# Designing a nanobody against an Enterococcus DUF2508 protein

A tryptophan offers its broad ring at one end of a mostly helical site on the target, a DUF2508 family protein from Enterococcus. The binder is a nanobody. All structures and binding changes here come from a computational model, and none has been observed experimentally.

Target sequence: MLNKKNIMGIIQDHQDEIDQLEYELEQARQWCMTESVKSLSNRLSYLRDNQYRYKLQAKAWGLIEKV

Starting nanobody: QVQLVESGGGLVQAGGSLRLSCAASGRTSGINAMGWFRQAPGKEREIVGAILFITRLIYYADSVRGRVTISRDYAQNTVYLQMNSLKPEDTAVYYCAAMVLIRIPGSSEYEPSEYWGQGTQVTVSS

Backbone model:
């Protein structure tokens, strides 16, 4: 259940996964793994959009000033 | 340093199968991807397929898709390439590769560090 006590952890978990996938995206680019680049890019887009929504909620709850 | 040792190459008739192995040793903890490449006489080296270690995504080149399978033995740092329905066009030296991206000091950019095996010959007769 999303609440003031867990939301910042959820944002950080998303950031950790984003960082890991950005490294793998660069590896896929180096070897021209075109399907993998597409898959990782789509997954990153989903993660970034989802994290953005959590940041908007955290700002609404007064936990952060900027998104 | 990472050392890669390939095995399993040989001569096979068209329609046959081979299984290539690549064992990684040395400082393997930094490896985040391993793959198979091949080079036929007079051609540029091309990717056959690769596995990304974090997401476990596996990539296959179109020319081999549906005929090869990459698998990994995590306990032994070994990656396999199972090749089926082999064609004379598959004749090449097959190389195992591993990649580590090293962050450039003071930069947001990465420099690739690639390690390669010696290659193993696969010859497919008609």

Numbering is sequential along each chain, not by an antibody scheme. Initially, the nanobody's framework and all three binding loops (CDRs) surround target Trp31, while CDR2 hydrogen-bonds to target Glu24. Every mutation is in the binder, and each mutant is compared with the template, the best design so far.

## 1. M34W and L52M

What do M34W in CDR1 and L52M in CDR2 do?

Prediction: The mutant is far inferior by the score. Binder residue 34 only grazes target Trp31 either way. Met52 keeps leucine's contacts with target Glu24 and Met33 and adds Gln27 and Ala28, so touching more residues is no guarantee of improvement.

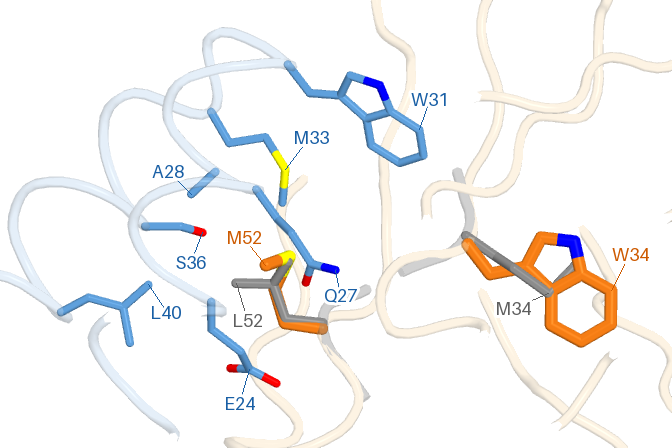
L52M and M34W near target Glu24, Trp31 and Met33, with old side chains gray, new ones orange and target residues blue. The close-ups each come from a single predicted structure, whose polar contacts are dashed; the discussion ignores those that don't recur across predictions.

## 2. Y59V and Y110H

How does Y59V in CDR2 fare with Y110H in CDR3?

Prediction: By the score, the pair is inferior. Binder Val59 keeps tyrosine's contact with target Met33 but loses Glu35. Binder His110 still packs against target Tyr23 and adds a hydrogen bond, which may not repay the lost aromatic surface.

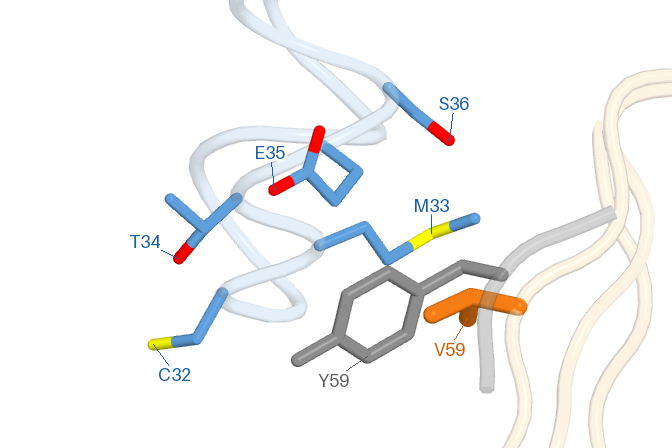
Y59V beside target Met33 and Glu35.

## 3. G35A and L52W

What follows from G35A in CDR1 plus L52W?

Prediction: This mutant is far inferior and cannot be placed reliably. In the template, binder Gly35 skims target Trp31, and Leu52 lies against target Glu24 and Met33. Either enlargement could crowd the interface.

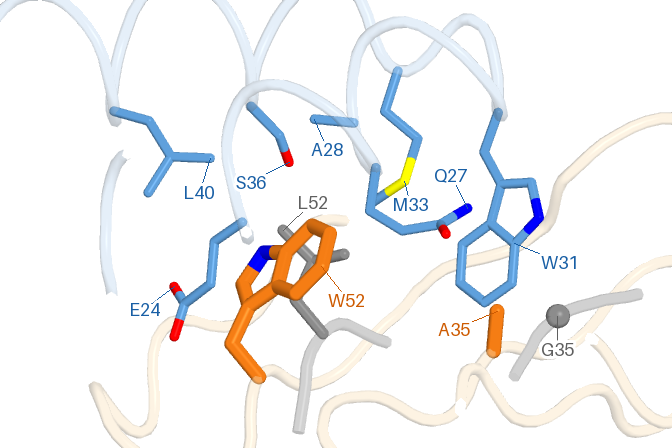
L52W and G35A near target Glu24, Trp31 and Met33.

## 4. F53H and Y59P

What happens with F53H and Y59P, both in CDR2?

Prediction: The score rates them far inferior, and the binding position becomes uncertain. Binder Phe53 bonds to target Glu24 through its backbone, which histidine could also do. Proline removes the ring that meets target Met33 and Glu35 and may distort the strand.

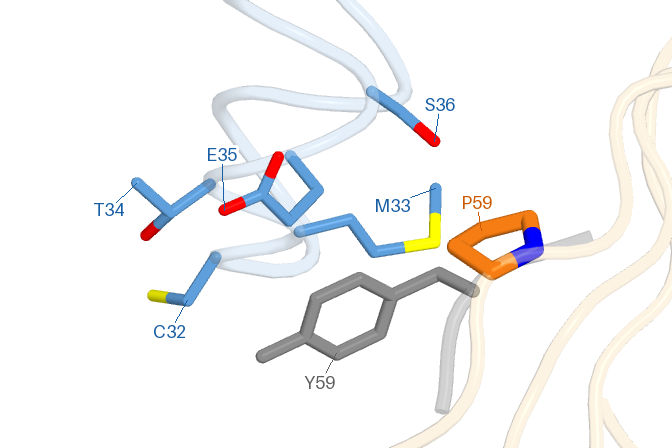
Y59P beside target Met33 and Glu35.

## 5. I54V and T55Y

How do the CDR2 neighbors I54V and T55Y perform?

Prediction: They are far inferior, with no dependable pose. Both original residues bond to target Glu24 through the backbone, and binder Thr55 adds its hydroxyl. Tyrosine's hydroxyl sits much farther out, probably too far to substitute.

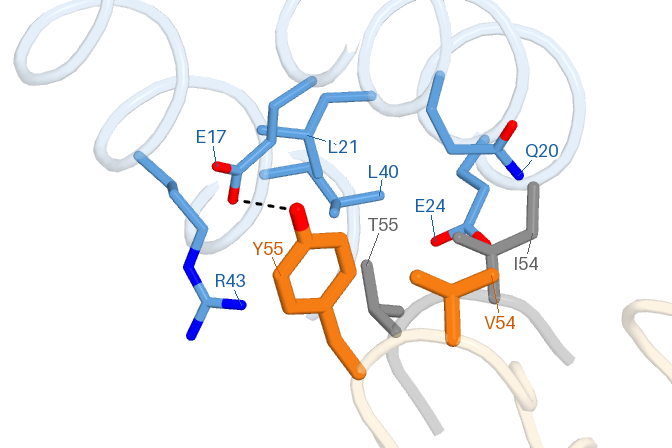
T55Y and I54V near target Gln20, Glu24 and Arg43.

## 6. N32M and L52Y

What comes of N32M in CDR1 with L52Y?

Prediction: Again the mutant is far inferior by the score, and its placement is unresolved. Binder Asn32 only brushes target Glu24 and Gln27. Tyrosine may be too bulky for Leu52's slot, though methionine could share the blame.

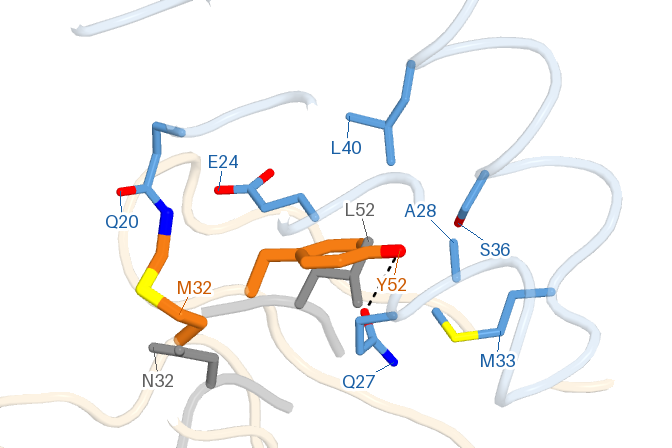
L52Y and N32M near target Glu24, Gln27 and Met33.

## 7. P105G

What does P105G in CDR3 change?

Prediction: It proves far inferior, leaving no trustworthy pose. Binder Pro105 has no lasting target contact, so contacts offer no explanation. Flexible glycine may loosen a loop that proline holds in shape.

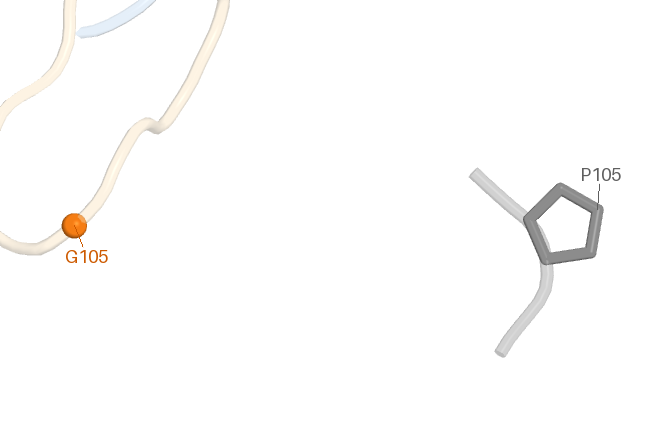
P105G laid onto the earlier pose, with no target residue close enough to draw.

## 8. T55S and M99R

How does T55S in CDR2 combine with M99R in CDR3?

Prediction: The mutant is superior by the score and becomes the template. Binder Ser55 preserves threonine's bonds to target Glu24 and adds a backbone bond to Arg43. Binder Arg99 gives up methionine's packing on target Gln30 and Trp31 but hydrogen-bonds to Gln27. Both plausibly suit this polar surface, and neither can claim sole credit.

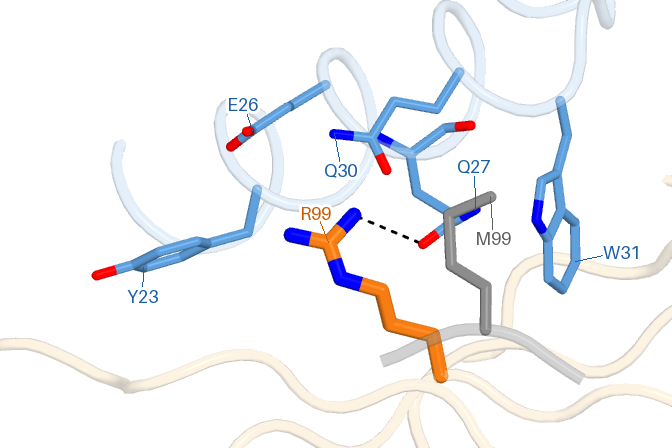
M99R near target Gln27, Gln30 and Trp31.

## 9. L52F and S113Y

What results from L52F in CDR2 with S113Y in CDR3?

Prediction: The combination is far inferior. Binder Phe52 adds target Gln27 and Ala28 to leucine's contacts, while binder Leu57 loses target Ser36. Binder residue 113 makes no stable contact in either form.

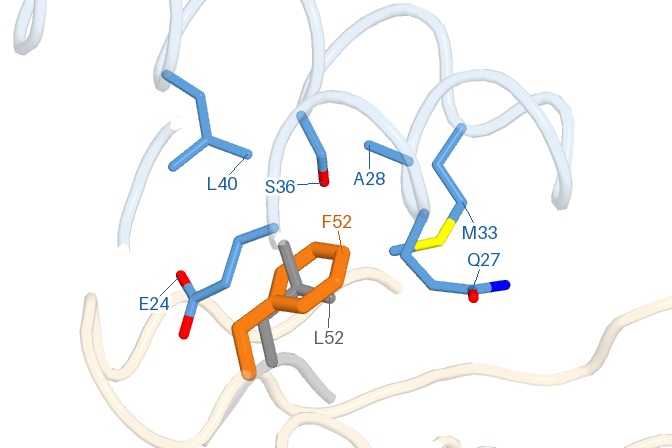
L52F among target Glu24, Gln27, Ala28 and Met33.

## 10. I54S and S55R

What is the effect of I54S and S55R in CDR2?

Prediction: By the score they are far inferior, and no pose is convincing. Serine lacks the bulk that binder Ile54 lays against target Gln20 and Glu24. Arginine might attract Glu24, but it replaces a compact hydroxyl and could repel target Arg43.

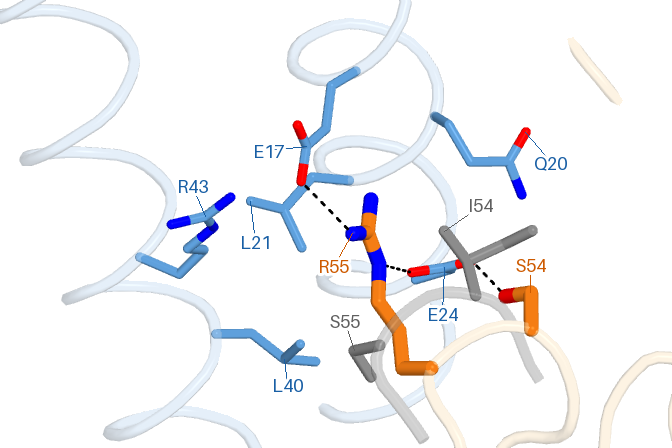
S55R and I54S near target Gln20, Glu24 and Arg43.

## 11. I54V and L57I

Where do I54V and L57I in CDR2 leave the design?

Prediction: The mutant is about level by the score, so the template stays. Binder Val54 retains isoleucine's contacts, while Ile57 keeps target Leu40 but loses Ser36 and Ser39. This tolerance for valine points to T55Y as the likelier problem in mutant 5.

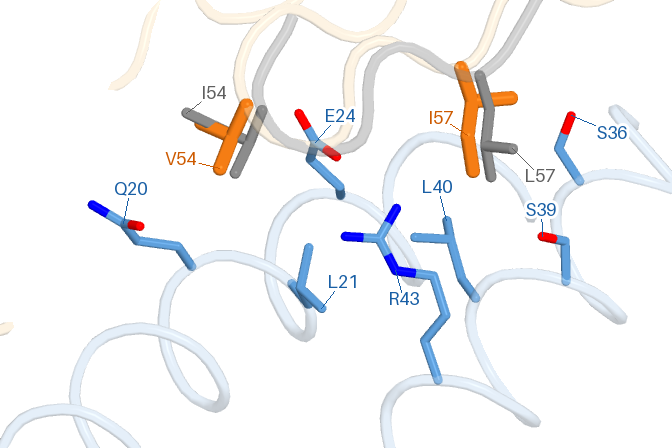
I54V and L57I near target Gln20, Glu24 and Leu40.

## 12. S113Y

What does S113Y do alone?

Prediction: It is superior by the score and joins the template. Binder Tyr113 has no persistent target contact, so its effect seems indirect. The pose shifts: binder Asn32 bonds to target Glu24, and Leu52 reaches target Gln27 and Trp31, while binder Ala33 and Phe37 leave Trp31. This implicates L52F in mutant 9.

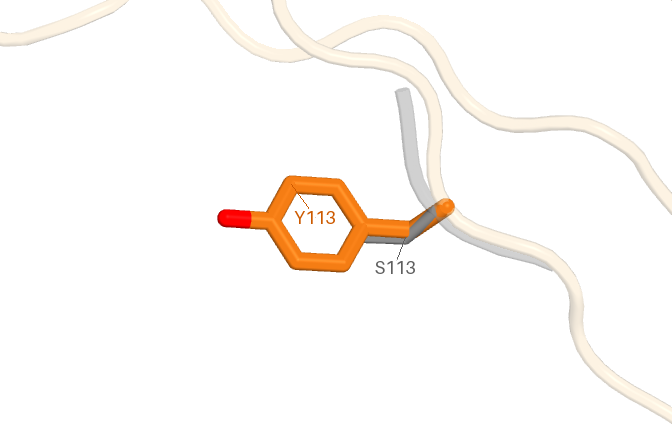
S113Y with the old binder laid onto the new pose and no target residue within drawing range.

## 13. L101R

How does L101R in CDR3 fare?

Prediction: The score marks it far inferior. Binder Leu101 rests on target Gln20 and Tyr23, whereas arginine settles on nothing, and the salt bridge from binder Arg103 to target Asp16 disappears. An uncharged packing group seems to fit better.

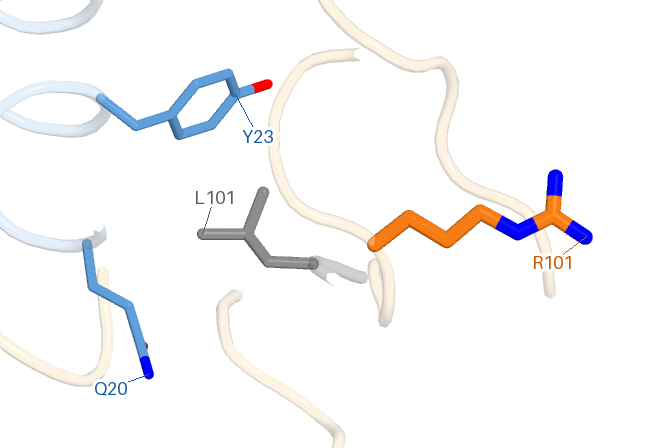
L101R beside target Gln20 and Tyr23.

## 14. L52F and L101V

What happens when L52F accompanies L101V?

Prediction: This mutant is far inferior too. The pose moves, binder Phe52 trades target Trp31 for Ala28, Met33 and Leu40, and the shorter binder Val101 loses target Gln20. Binder Asn32 also loses its bond to target Glu24.

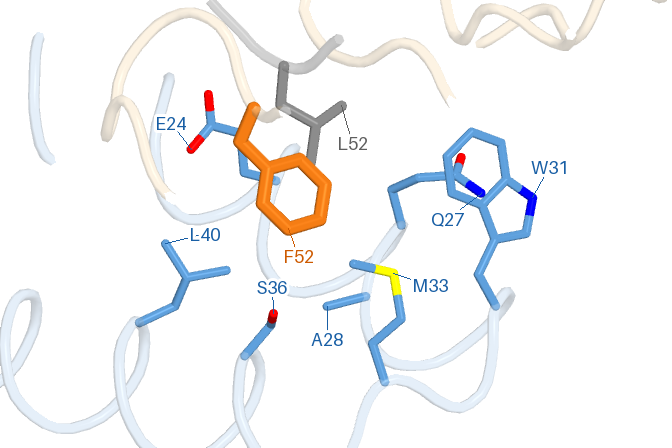
L52F near target Glu24, Trp31, Met33 and Leu40.

## 15. S108N

What does S108N in CDR3 bring?

Prediction: It is inferior by the score. Binder Ser108 grazes target Asp19, and asparagine grazes Tyr23 instead. The pose shifts, undoing the Asn32 and Leu52 contacts gained in mutant 12, which may explain the decline.

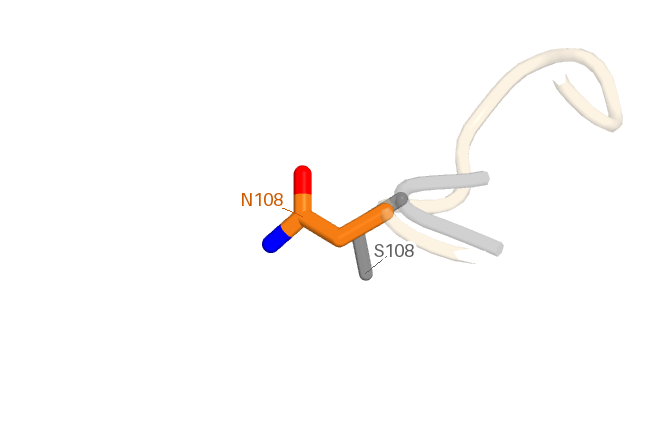
S108N with the old binder laid onto the new pose and no target residue near enough to show.

## 16. F53A and R99Y

How do F53A in CDR2 and R99Y in CDR3 perform?

Prediction: Together they are far inferior. Binder Ala53 keeps the backbone bond to target Glu24. Binder Tyr99 packs against target Gln27 and Trp31 in a shifted pose, but arginine's hydrogen bond is gone. That loss or the missing phenylalanine ring could be responsible.

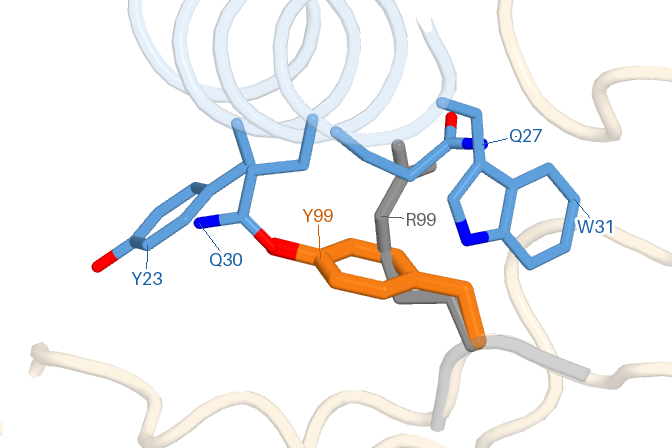
R99Y near target Gln27 and Trp31, with the old binder laid onto the new pose.

## 17. L57I and L101Y

What comes of L57I in CDR2 with L101Y in CDR3?

Prediction: Superior by the score, this mutant becomes the template. Binder Ile57 adds target Met33 to Ser36 and Leu40, and binder Tyr101 keeps target Tyr23 while releasing Gln20. Binder Asn32 switches its bond to Gln20, and binder Arg103 and Tyr110 engage target Asp19. Ring-to-ring packing may help, but neither mutation is tested alone.

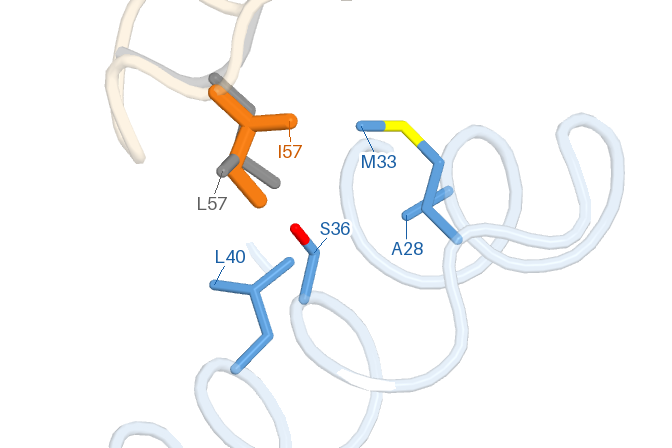
L57I near target Met33, Ser36 and Leu40.

## 18. N32R

What does N32R in CDR1 do?

Prediction: The mutant is far inferior by the score. Binder Asn32 bonds to both backbone and side chain of target Gln20, while arginine keeps only a backbone bond and packing there. Binder Arg103 loses both salt bridges, suggesting that the longer residue disturbs the fit.

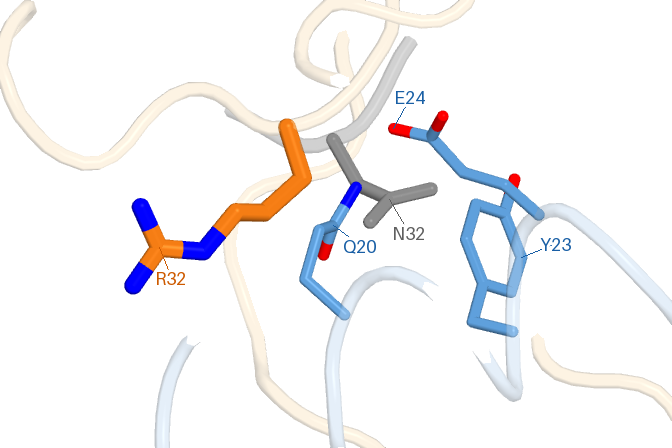
N32R near target Gln20, Tyr23 and Glu24.

## The overall best

Mutant 17 carries T55S, L57I, M99R, L101Y and S113Y. It is far superior to the start by the score, and its interface is modelled with confidence.

Final nanobody: QVQLVESGGGLVQAGGSLRLSCAASGRTSGINAMGWFRQAPGKEREIVGAILFISRIIYYADSVRGRVTISRDYAQNTVYLQMNSLKPEDTAVYYCAARVYIRIPGSSEYEPYEYWGQGTQVTVSS

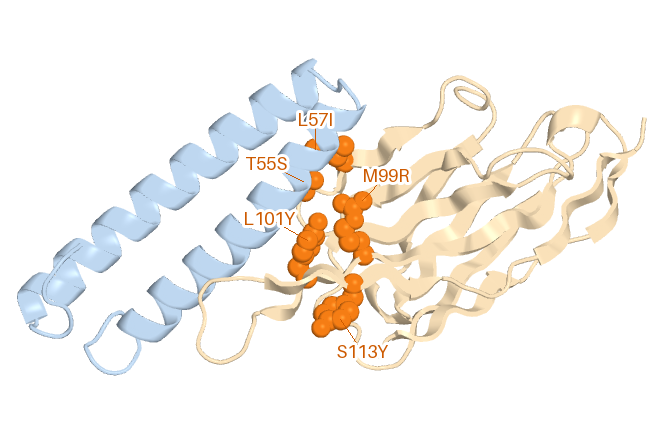
The final complex, with the target pale blue, the binder pale orange and changed side chains as orange spheres.

## What this target wants

The predictions favor a compact CDR2 around target Glu24, with backbone hydrogen bonds from binder residues 53 to 55, isoleucine or valine at 54, and a small hydroxyl side chain at 55. They also favor nonpolar cover for target Trp31, Met33 and Leu40, supplied by binder Ile47, Ala50, Leu52, Ile57 and Tyr59.

Along the target helix, the favored binder residues are Asn32 for Gln20, Arg99 for Gln27, Tyr101 for Tyr23, Arg103 for Asp16 and Asp19, and Tyr110 for Asp19 and Tyr23. Binder Pro105 and Tyr113 appear to help indirectly.

The predictions argue against replacing binder Leu52 or putting bulk at 55, although those changes always come with a second mutation. Single mutations warn against arginine at 32 or 101, glycine at 105 and asparagine at 108. Even on this acidic helix, positive charge seems useful only where it can reach a partner without disturbing its neighbors.